# Designing a nanobody against a STAS domain-containing protein from Nocardia

Target sequence: MQGPRRKGLDGMGQQWSGFEIATEARDTAVVVTAAGEVDMVTAVRLREALDAAQRTSGIPTVLDLSRIDFFDSSGLEVLVDLHHRARLRVVASAAVRRPLGVTGLDRVLDVYDDLAAALAG

Starting nanobody, numbered sequentially along the chain: EVQLVESGGGVVQPGGSLRLSCVASRINFSSTWMAWYRQTPGNQRDWLATITTRSRAVYADSVKGRFTVSRDNAKNTVYLQMNSLRPEDTALYYCRDAMNDYWGQGTLVTVSS

The two are predicted to dock like this:
């Protein structure tokens, strides 16, 4: 797992993004893992990965946001849109749980403390 | 200062309908999420529904299928259409700017014979 390295064109001295996203198909779920910050720009990448995960499988999608440090309304809109398509399991850091709580999304999404719990579902 | 003003409350019989409005001023309405809550005496405010800037909505199970939230950004207004009302829907109804944590003063809905 890569840390919060944000390497730009020179590879070492400049930070330009800390956002990472990866998708892994497992026997019981498709796991989409994101790290860093979700904002207006990076939410596009998050949406694209989740759209792909939901289209390519008949099994649940687990979204692992445990390594997310910042999560704004752009990220929340992604979760709302995907929730309308299918039940989404979400592993949430504190930075993600707070905005879920203030918007009521924690009352409609399946939110978990860690990936093992979300996979056991 | 920010103001959220609810209206449309009243007395209605079971099975009836009401439409609540919440007019916002001095906020960037088109850029925030709006929510509806209700409160009965002695209890905390209960979340009912939230609507995104793109007019997508999520609902609490207790009201799904009976209540519909919508918004009109040109009028800085969020609505709650309440159908098939039941006596347990009797409450003070609040709108909220969820992203900035502003609340209205509430409008009373009473469902009784």
């Amino acid at each position: 797992m890569q840390g919060p390295r944000r390497k730009g064109l020179d590879g070492m001295g400049q930070q330009w993004s800390g956002f990472e996203i990866a998708t892994e198909a497992r026997d019981t779920a498709v796991v989409v893992t994101a790290a860093g910050e979700v904002d207006m720009v990076t939410a596009v990448r998050l949406r694209e990965a989740l759209d792909a995960a939901q289209r390519t499988s008949g099994i649940p999608t687990v979204l692992d946001l445990s390594r997310i440090d910042f999560f704004d309304s752009s990220g929340l809109e992604v979760l709302v849109d995907l929730h309308h398509r299918a039940r989404l399991r979400v592993v949430a850091s504190a930075a993600v749980r707070r905005p879920l709580g203030v918007t009521g999304l924690d009352r409609v999404l399946d939110v978990y403390d860690d990936l093992a719990a979300a996979l056991a579902g | 200062e920010v103001q959220l003003v609810e209206s449309g409350g009243g007395v209605v019989q079971p099975g009836g309908s009401l439409r609540l409005s919440c007019v916002a001023s001095r906020i960037n309405f088109s850029s925030t999420w709006m929510a509806w809550y209700r409160q009965t005496p002695g209890n905390q405010r209960d979340w009912l529904a939230t609507i995104t800037t793109r007019s997508r909505a999520v609902y609490a199970d207790s009201v799904k299928g009976r209540f519909t939230v919508s918004r009109d950004n040109a009028k800085n207004t969020v609505y709650l259409q309440m159908n098939s009302l039941r006596p347990e829907d009797t409450a003070l109804y609040y709108c909220r700017d969820a992203m900035n944590d502003y609340w209205g003063q509430g409008t009373l809905v009473t469902v009784s014979s």

All structures and binding effects described here are computed predictions, not measurements.

## Around target L76 and T103

Would W33F with R56L be a step backward for this binder?

Prediction: No, a large step forward. In CDR1, the smaller F33 keeps target L76 and T103 and trades E77, V80 and L105 for S73. In CDR2, L56 replaces a salt bridge to target D81 with packing against V80 and D81. Their separate contributions are unclear here. This design becomes the template, the best so far, on which further replacements are made.

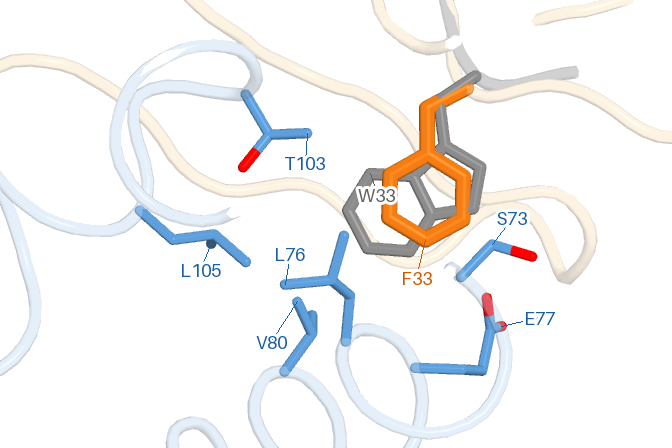
W33F near target S73, L76 and T103, with the old side chain gray, the new one orange and target residues blue. Each close-up shows one of several predicted models, with close polar atoms joined by dashes; the description keeps to bonds found in a majority of the models.

Would swapping the template for the M99F variant improve binding?

Prediction: Yes, an improvement. In CDR3, methionine touches only target L76, whereas phenylalanine also reaches S73, V102 and T103. The broad ring probably covers this largely nonpolar patch more fully. M99F joins the template.

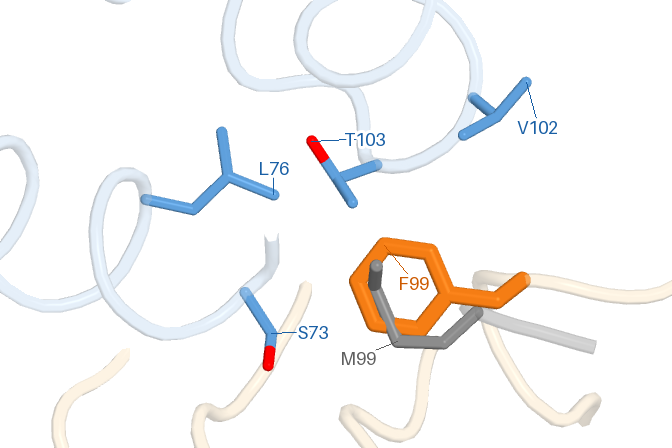
M99F beside target S73, L76, V102 and T103.

## CDR2 and its neighbors

Is T50P with A57V enhancing, neutral or detrimental to affinity?

Prediction: Strongly detrimental. Binder T50 rests against target T103 and hydrogen-bonds to its backbone, while proline only grazes T103 and L105. V57 retains the backbone bond to target H84. Lost packing at 50 may matter, but neither replacement is isolated, and neither is kept.

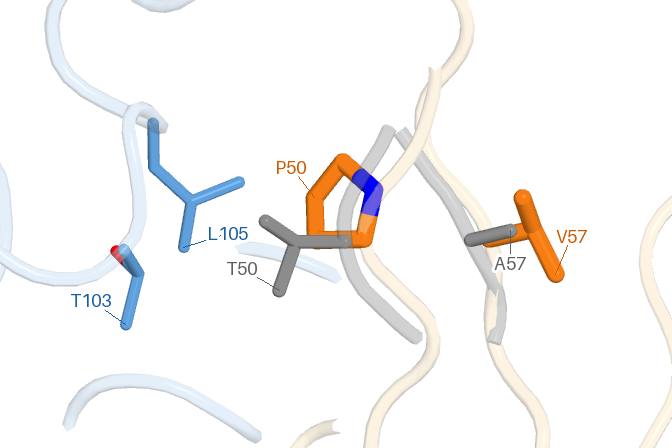
T50P and A57V, with target T103 and L105.

Would the binder bind better or worse after F33N and V58Y?

Prediction: Much worse, apparently. In the template, F33 covers target S73, L76 and T103, and V58 meets target V80, L105 and V108. The variant cannot be placed reliably, so there are no new contacts to explain the result.

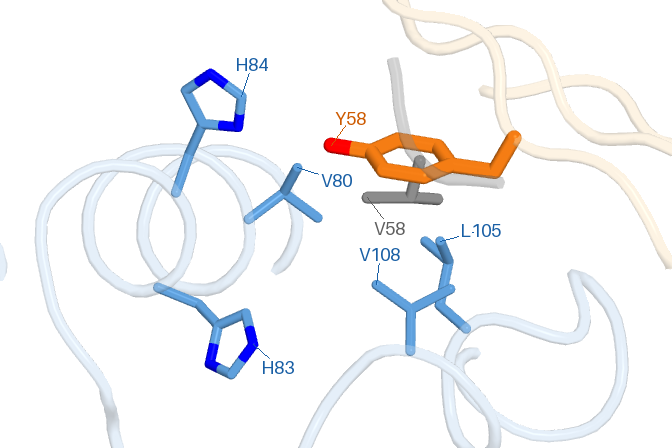
V58Y near target V80, L105 and V108.

Does T52K with V58T reduce affinity for the target?

Prediction: Yes, affinity seems to fall sharply. Binder K52 loses a hydrogen bond to target E77 and forms a salt bridge with D81. T58, valine-sized but polar, leaves target V80 and scarcely reaches L105 and V108. The binder shifts, and the new charge pair may not repay the lost nonpolar contact.

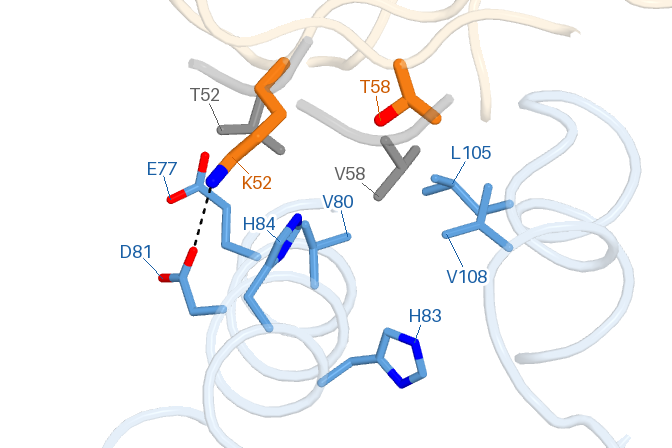
V58T and T52K among target E77, V80, D81, L105 and V108.

Would L56Y set this binder back?

Prediction: Yes, binding worsens greatly. Leucine lies against both target V80 and D81, but tyrosine keeps only D81. Its long, rigid ring seems a poor fit here.

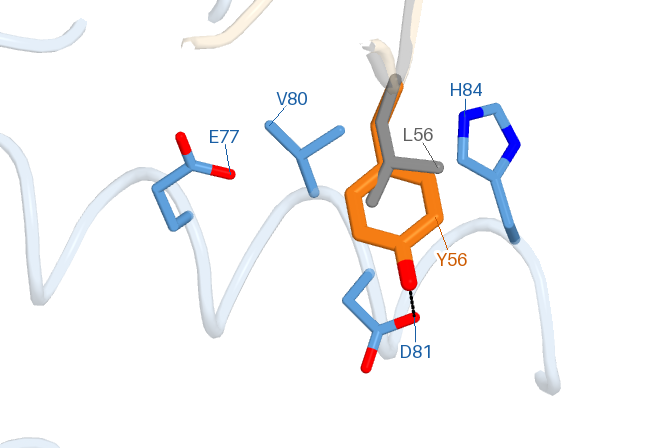
L56Y beside target V80 and D81.

Would exchanging the template for the T53H and V58F variant improve binding?

Prediction: No, a major setback. H53 touches target E77 without threonine's hydrogen bond. F58 still meets target V80, L105 and V108, but the binder moves and its T52 also loses E77. Either larger side chain could be forcing the shift.

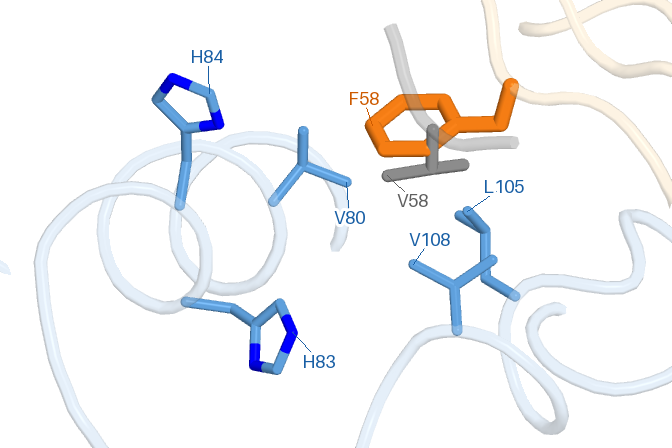
V58F near target V80, L105 and V108.

How does F33H affect affinity: is it enhancing, neutral or detrimental?

Prediction: Highly detrimental. Histidine keeps target S73 and L76 and adds a hydrogen bond to the S73 backbone, yet binder positions 33 and 99 both lose target T103. A polar bond seems a poor substitute for phenylalanine's nonpolar coverage.

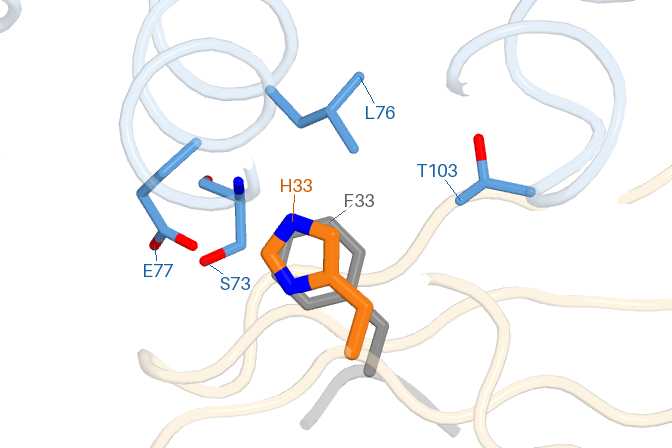
F33H beside target S73, L76 and T103.

## Along target E77, V80 and D81

Would binding be better or worse after L56R?

Prediction: Worse, apparently. Restoring arginine recovers the salt bridge to target D81 but gives up packing on V80. This suggests that leucine contributes to the first design's gain, perhaps because pairing charges means stripping water from them.

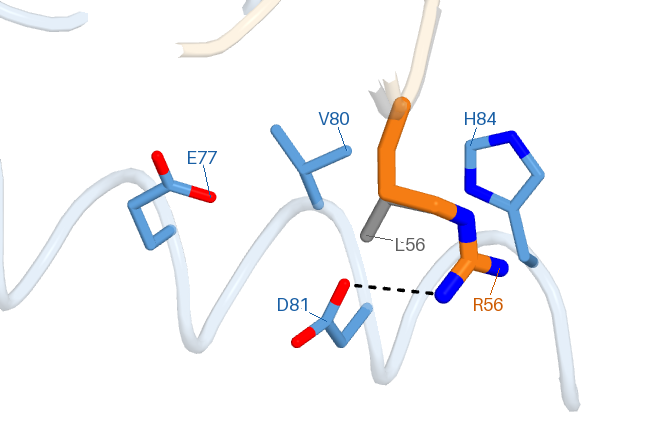
L56R near target V80 and D81.

Does L56V weaken the binder's hold on the target?

Prediction: Yes, affinity seems to drop steeply. The shorter valine keeps target V80 but not D81, which now pairs with binder R54, while R54 loses its backbone bond to target E77. Leucine's reach and shape appear to suit this template, so it stays.

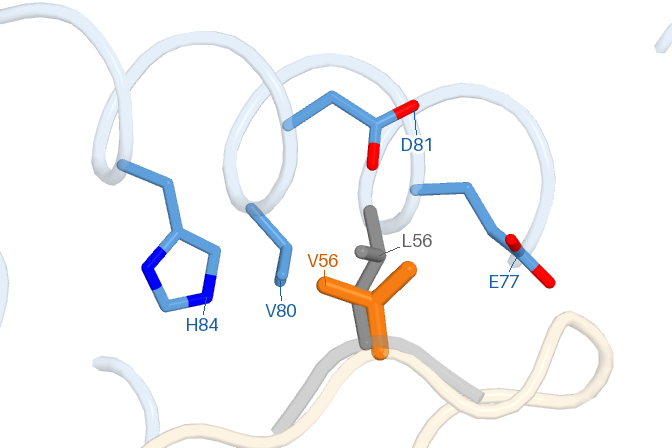
L56V with target E77, V80 and D81.

Would T50I with T52P be a step backward?

Prediction: No, a step forward. I50 gives up the hydrogen bond to target T103 but lies against both T103 and L105. P52 keeps target V80 and releases E77, which gains backbone bonds from binder T53 and S55. Binder L56 leaves target V80 and D81. Added nonpolar contact and a reshaped loop may both help, and both replacements enter the template.

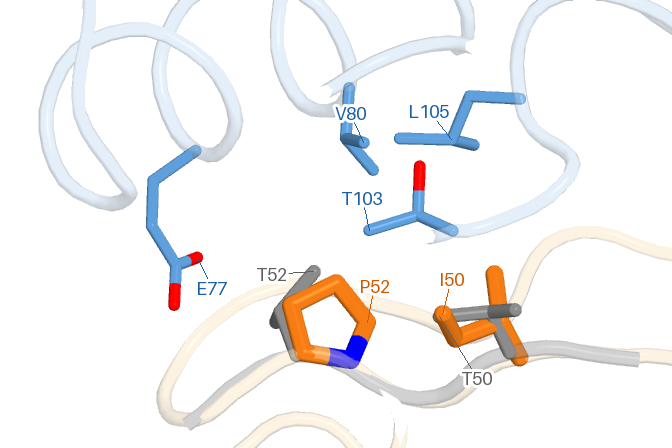
T52P and T50I among target E77, V80, T103 and L105.

Would adopting the R54K variant improve on the template?

Prediction: No, it is a lateral change. Lysine keeps the backbone bond to target E77, adds packing there and avoids arginine's closeness to the positive target R47. That repulsion seems to cost little, and the template retains R54.

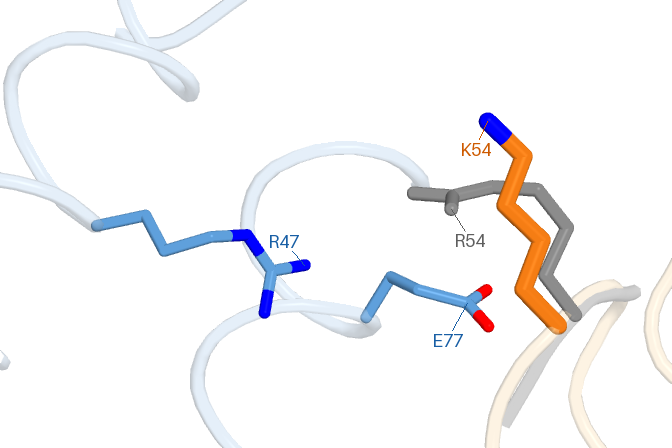
R54K near target R47 and E77.

## CDR3 and the target surface from V102 to V108

Is the effect of Y59R with A98R enhancing, neutral or detrimental?

Prediction: Severely detrimental. Binder position 59 only brushes target V108 either way. R98 extends alanine's contact with target T103 to V102, but binder R96 loses its bond to the V102 backbone. A bulky charge may be unwelcome here, though either replacement could be responsible.

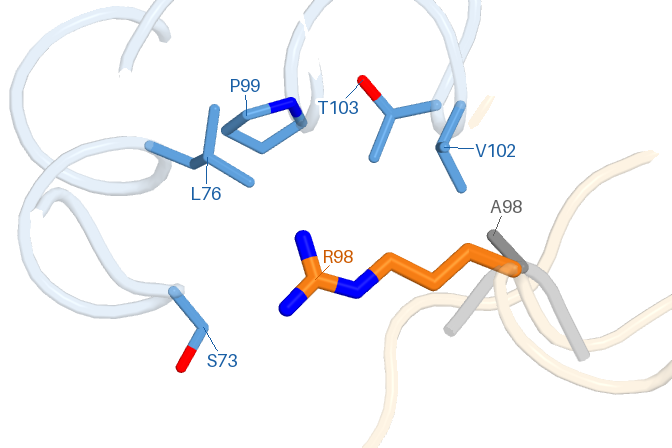
A98R beside target V102 and T103.

Would the nanobody bind better or worse with F99Y?

Prediction: Worse, it seems. Tyrosine keeps target S73 and L76 but loses T103. Accommodating the added hydroxyl may pull the ring out of position.

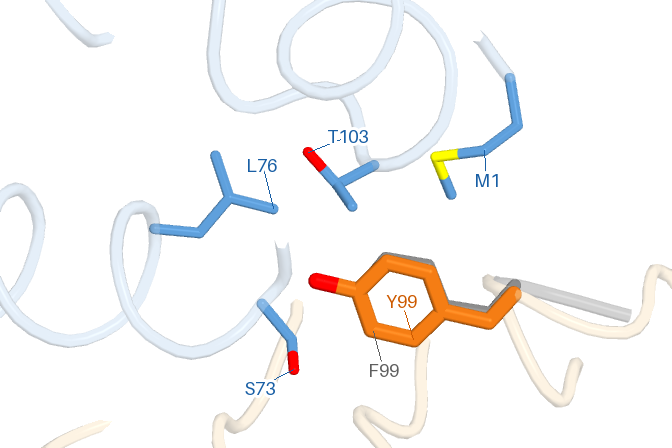
F99Y near target S73, L76 and T103.

Does R96K reduce the binder's affinity?

Prediction: No, affinity seems steady. Arginine's hydrogen bond to the target V102 backbone disappears and lysine finds no lasting partner, while binder F99 gains contact with V102. The bond appears dispensable or compensated. The template keeps R96.

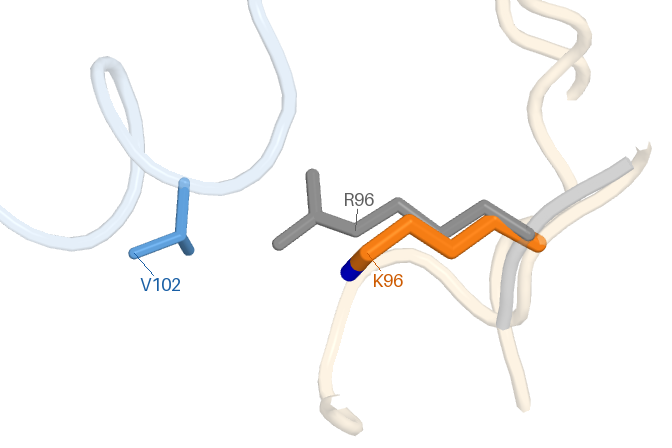
R96K with target V102.

Would V58L with A98L move this binder backward?

Prediction: Yes, binding worsens greatly. V58 nestles among target V80, H83, L105 and V108, whereas leucine reaches only V80 and H84. L98 touches target T103 as alanine does, and framework W47 loses contacts with target T103 and G104. Extra bulk at either position may unseat the binder.

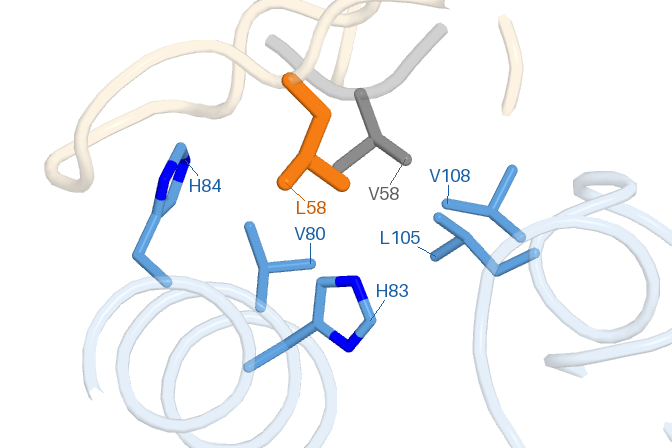
V58L among target V80, H83, H84, L105 and V108.

## The target's helical face from S73 to H84

Would trading the template for the S55K and L56H variant improve binding?

Prediction: No, a large setback. Binder S55 hydrogen-bonds to target E77 and D81 and touches V80, while lysine merely rests against D81. H56 preserves leucine's contacts with target H84. The lost serine network is the likelier cause, although it is not isolated.

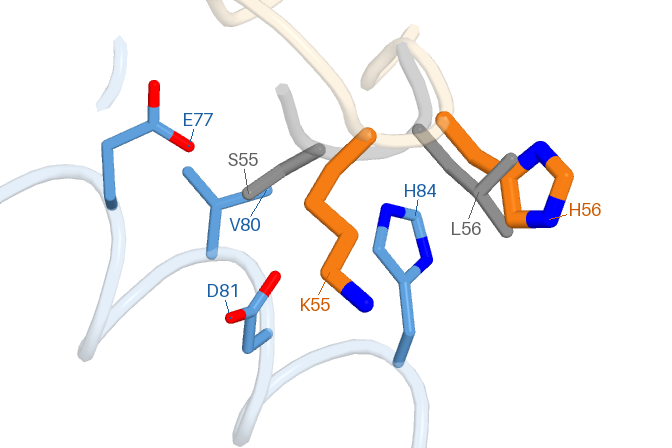
S55K and L56H beside target E77, V80, D81 and H84.

Should S55N with R96K be classed as enhancing, neutral or detrimental?

Prediction: Neutral. Like serine, N55 hydrogen-bonds to target E77 and touches V80, though it meets D81 without a bond. K96 again lets go of target V102. Since R96K alone is neutral, asparagine seems an acceptable small polar substitute. The template is unchanged.

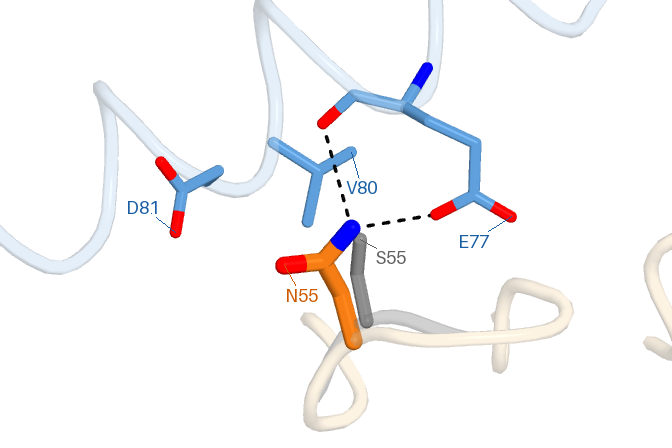
S55N near target E77, V80 and D81.

Would the binder fare better or worse after F33V?

Prediction: Far worse, apparently. Phenylalanine spans target S73, L76, E77 and T103, while valine hardly reaches even E77. Nonpolar character seems insufficient without the ring's size.

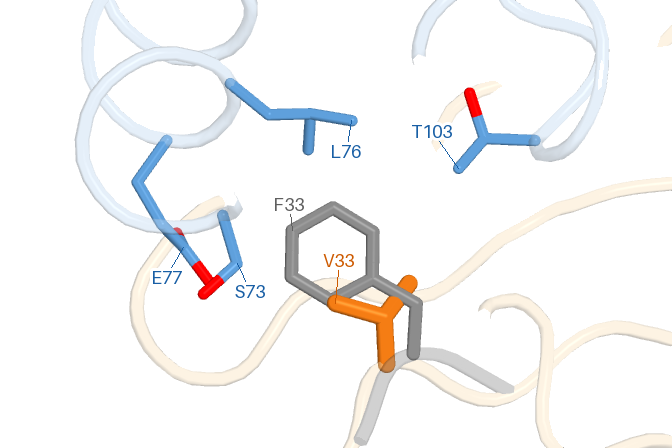
F33V beside target S73, L76, E77 and T103.

## The whole interface

The best design carries W33F, T50I, T52P, R56L and M99F. It is predicted to bind far better than the starting nanobody, with a confidently modelled interface.

Final sequence: EVQLVESGGGVVQPGGSLRLSCVASRINFSSTFMAWYRQTPGNQRDWLAIIPTRSLAVYADSVKGRFTVSRDNAKNTVYLQMNSLRPEDTALYYCRDAFNDYWGQGTLVTVSS

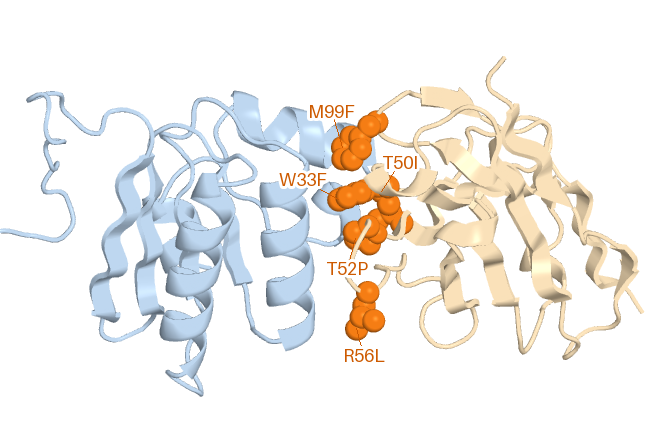
The final complex, with the target pale blue, the binder pale orange and side chains that differ from the start as orange spheres.

The predictions favor closely fitted nonpolar side chains: phenylalanines at binder 33 and 99 over target S73, L76 and T103, and valine at 58 against target V80, L105 and V108. Binder W47 and A98 flank these contacts. Isoleucine at 50 and proline at 52 are favored as a pair.

Near target E77 and D81, the predictions favor hydrogen bonds from the CDR2 backbone and small polar side chains, with threonine at binder 53 and serine or asparagine at 55. Leucine is preferred at 56, finally resting on target H84, while 54 and 96 accept arginine or lysine.

They argue against a more polar ring at 33 or 99, a small residue at 33, and lysine at 52 or 55 or arginine at 56, despite the target's nearby acids. Larger or more polar residues at 58 and bulky ones at 98 also look risky, though that evidence, like the evidence at 52 and 55, comes only from paired replacements.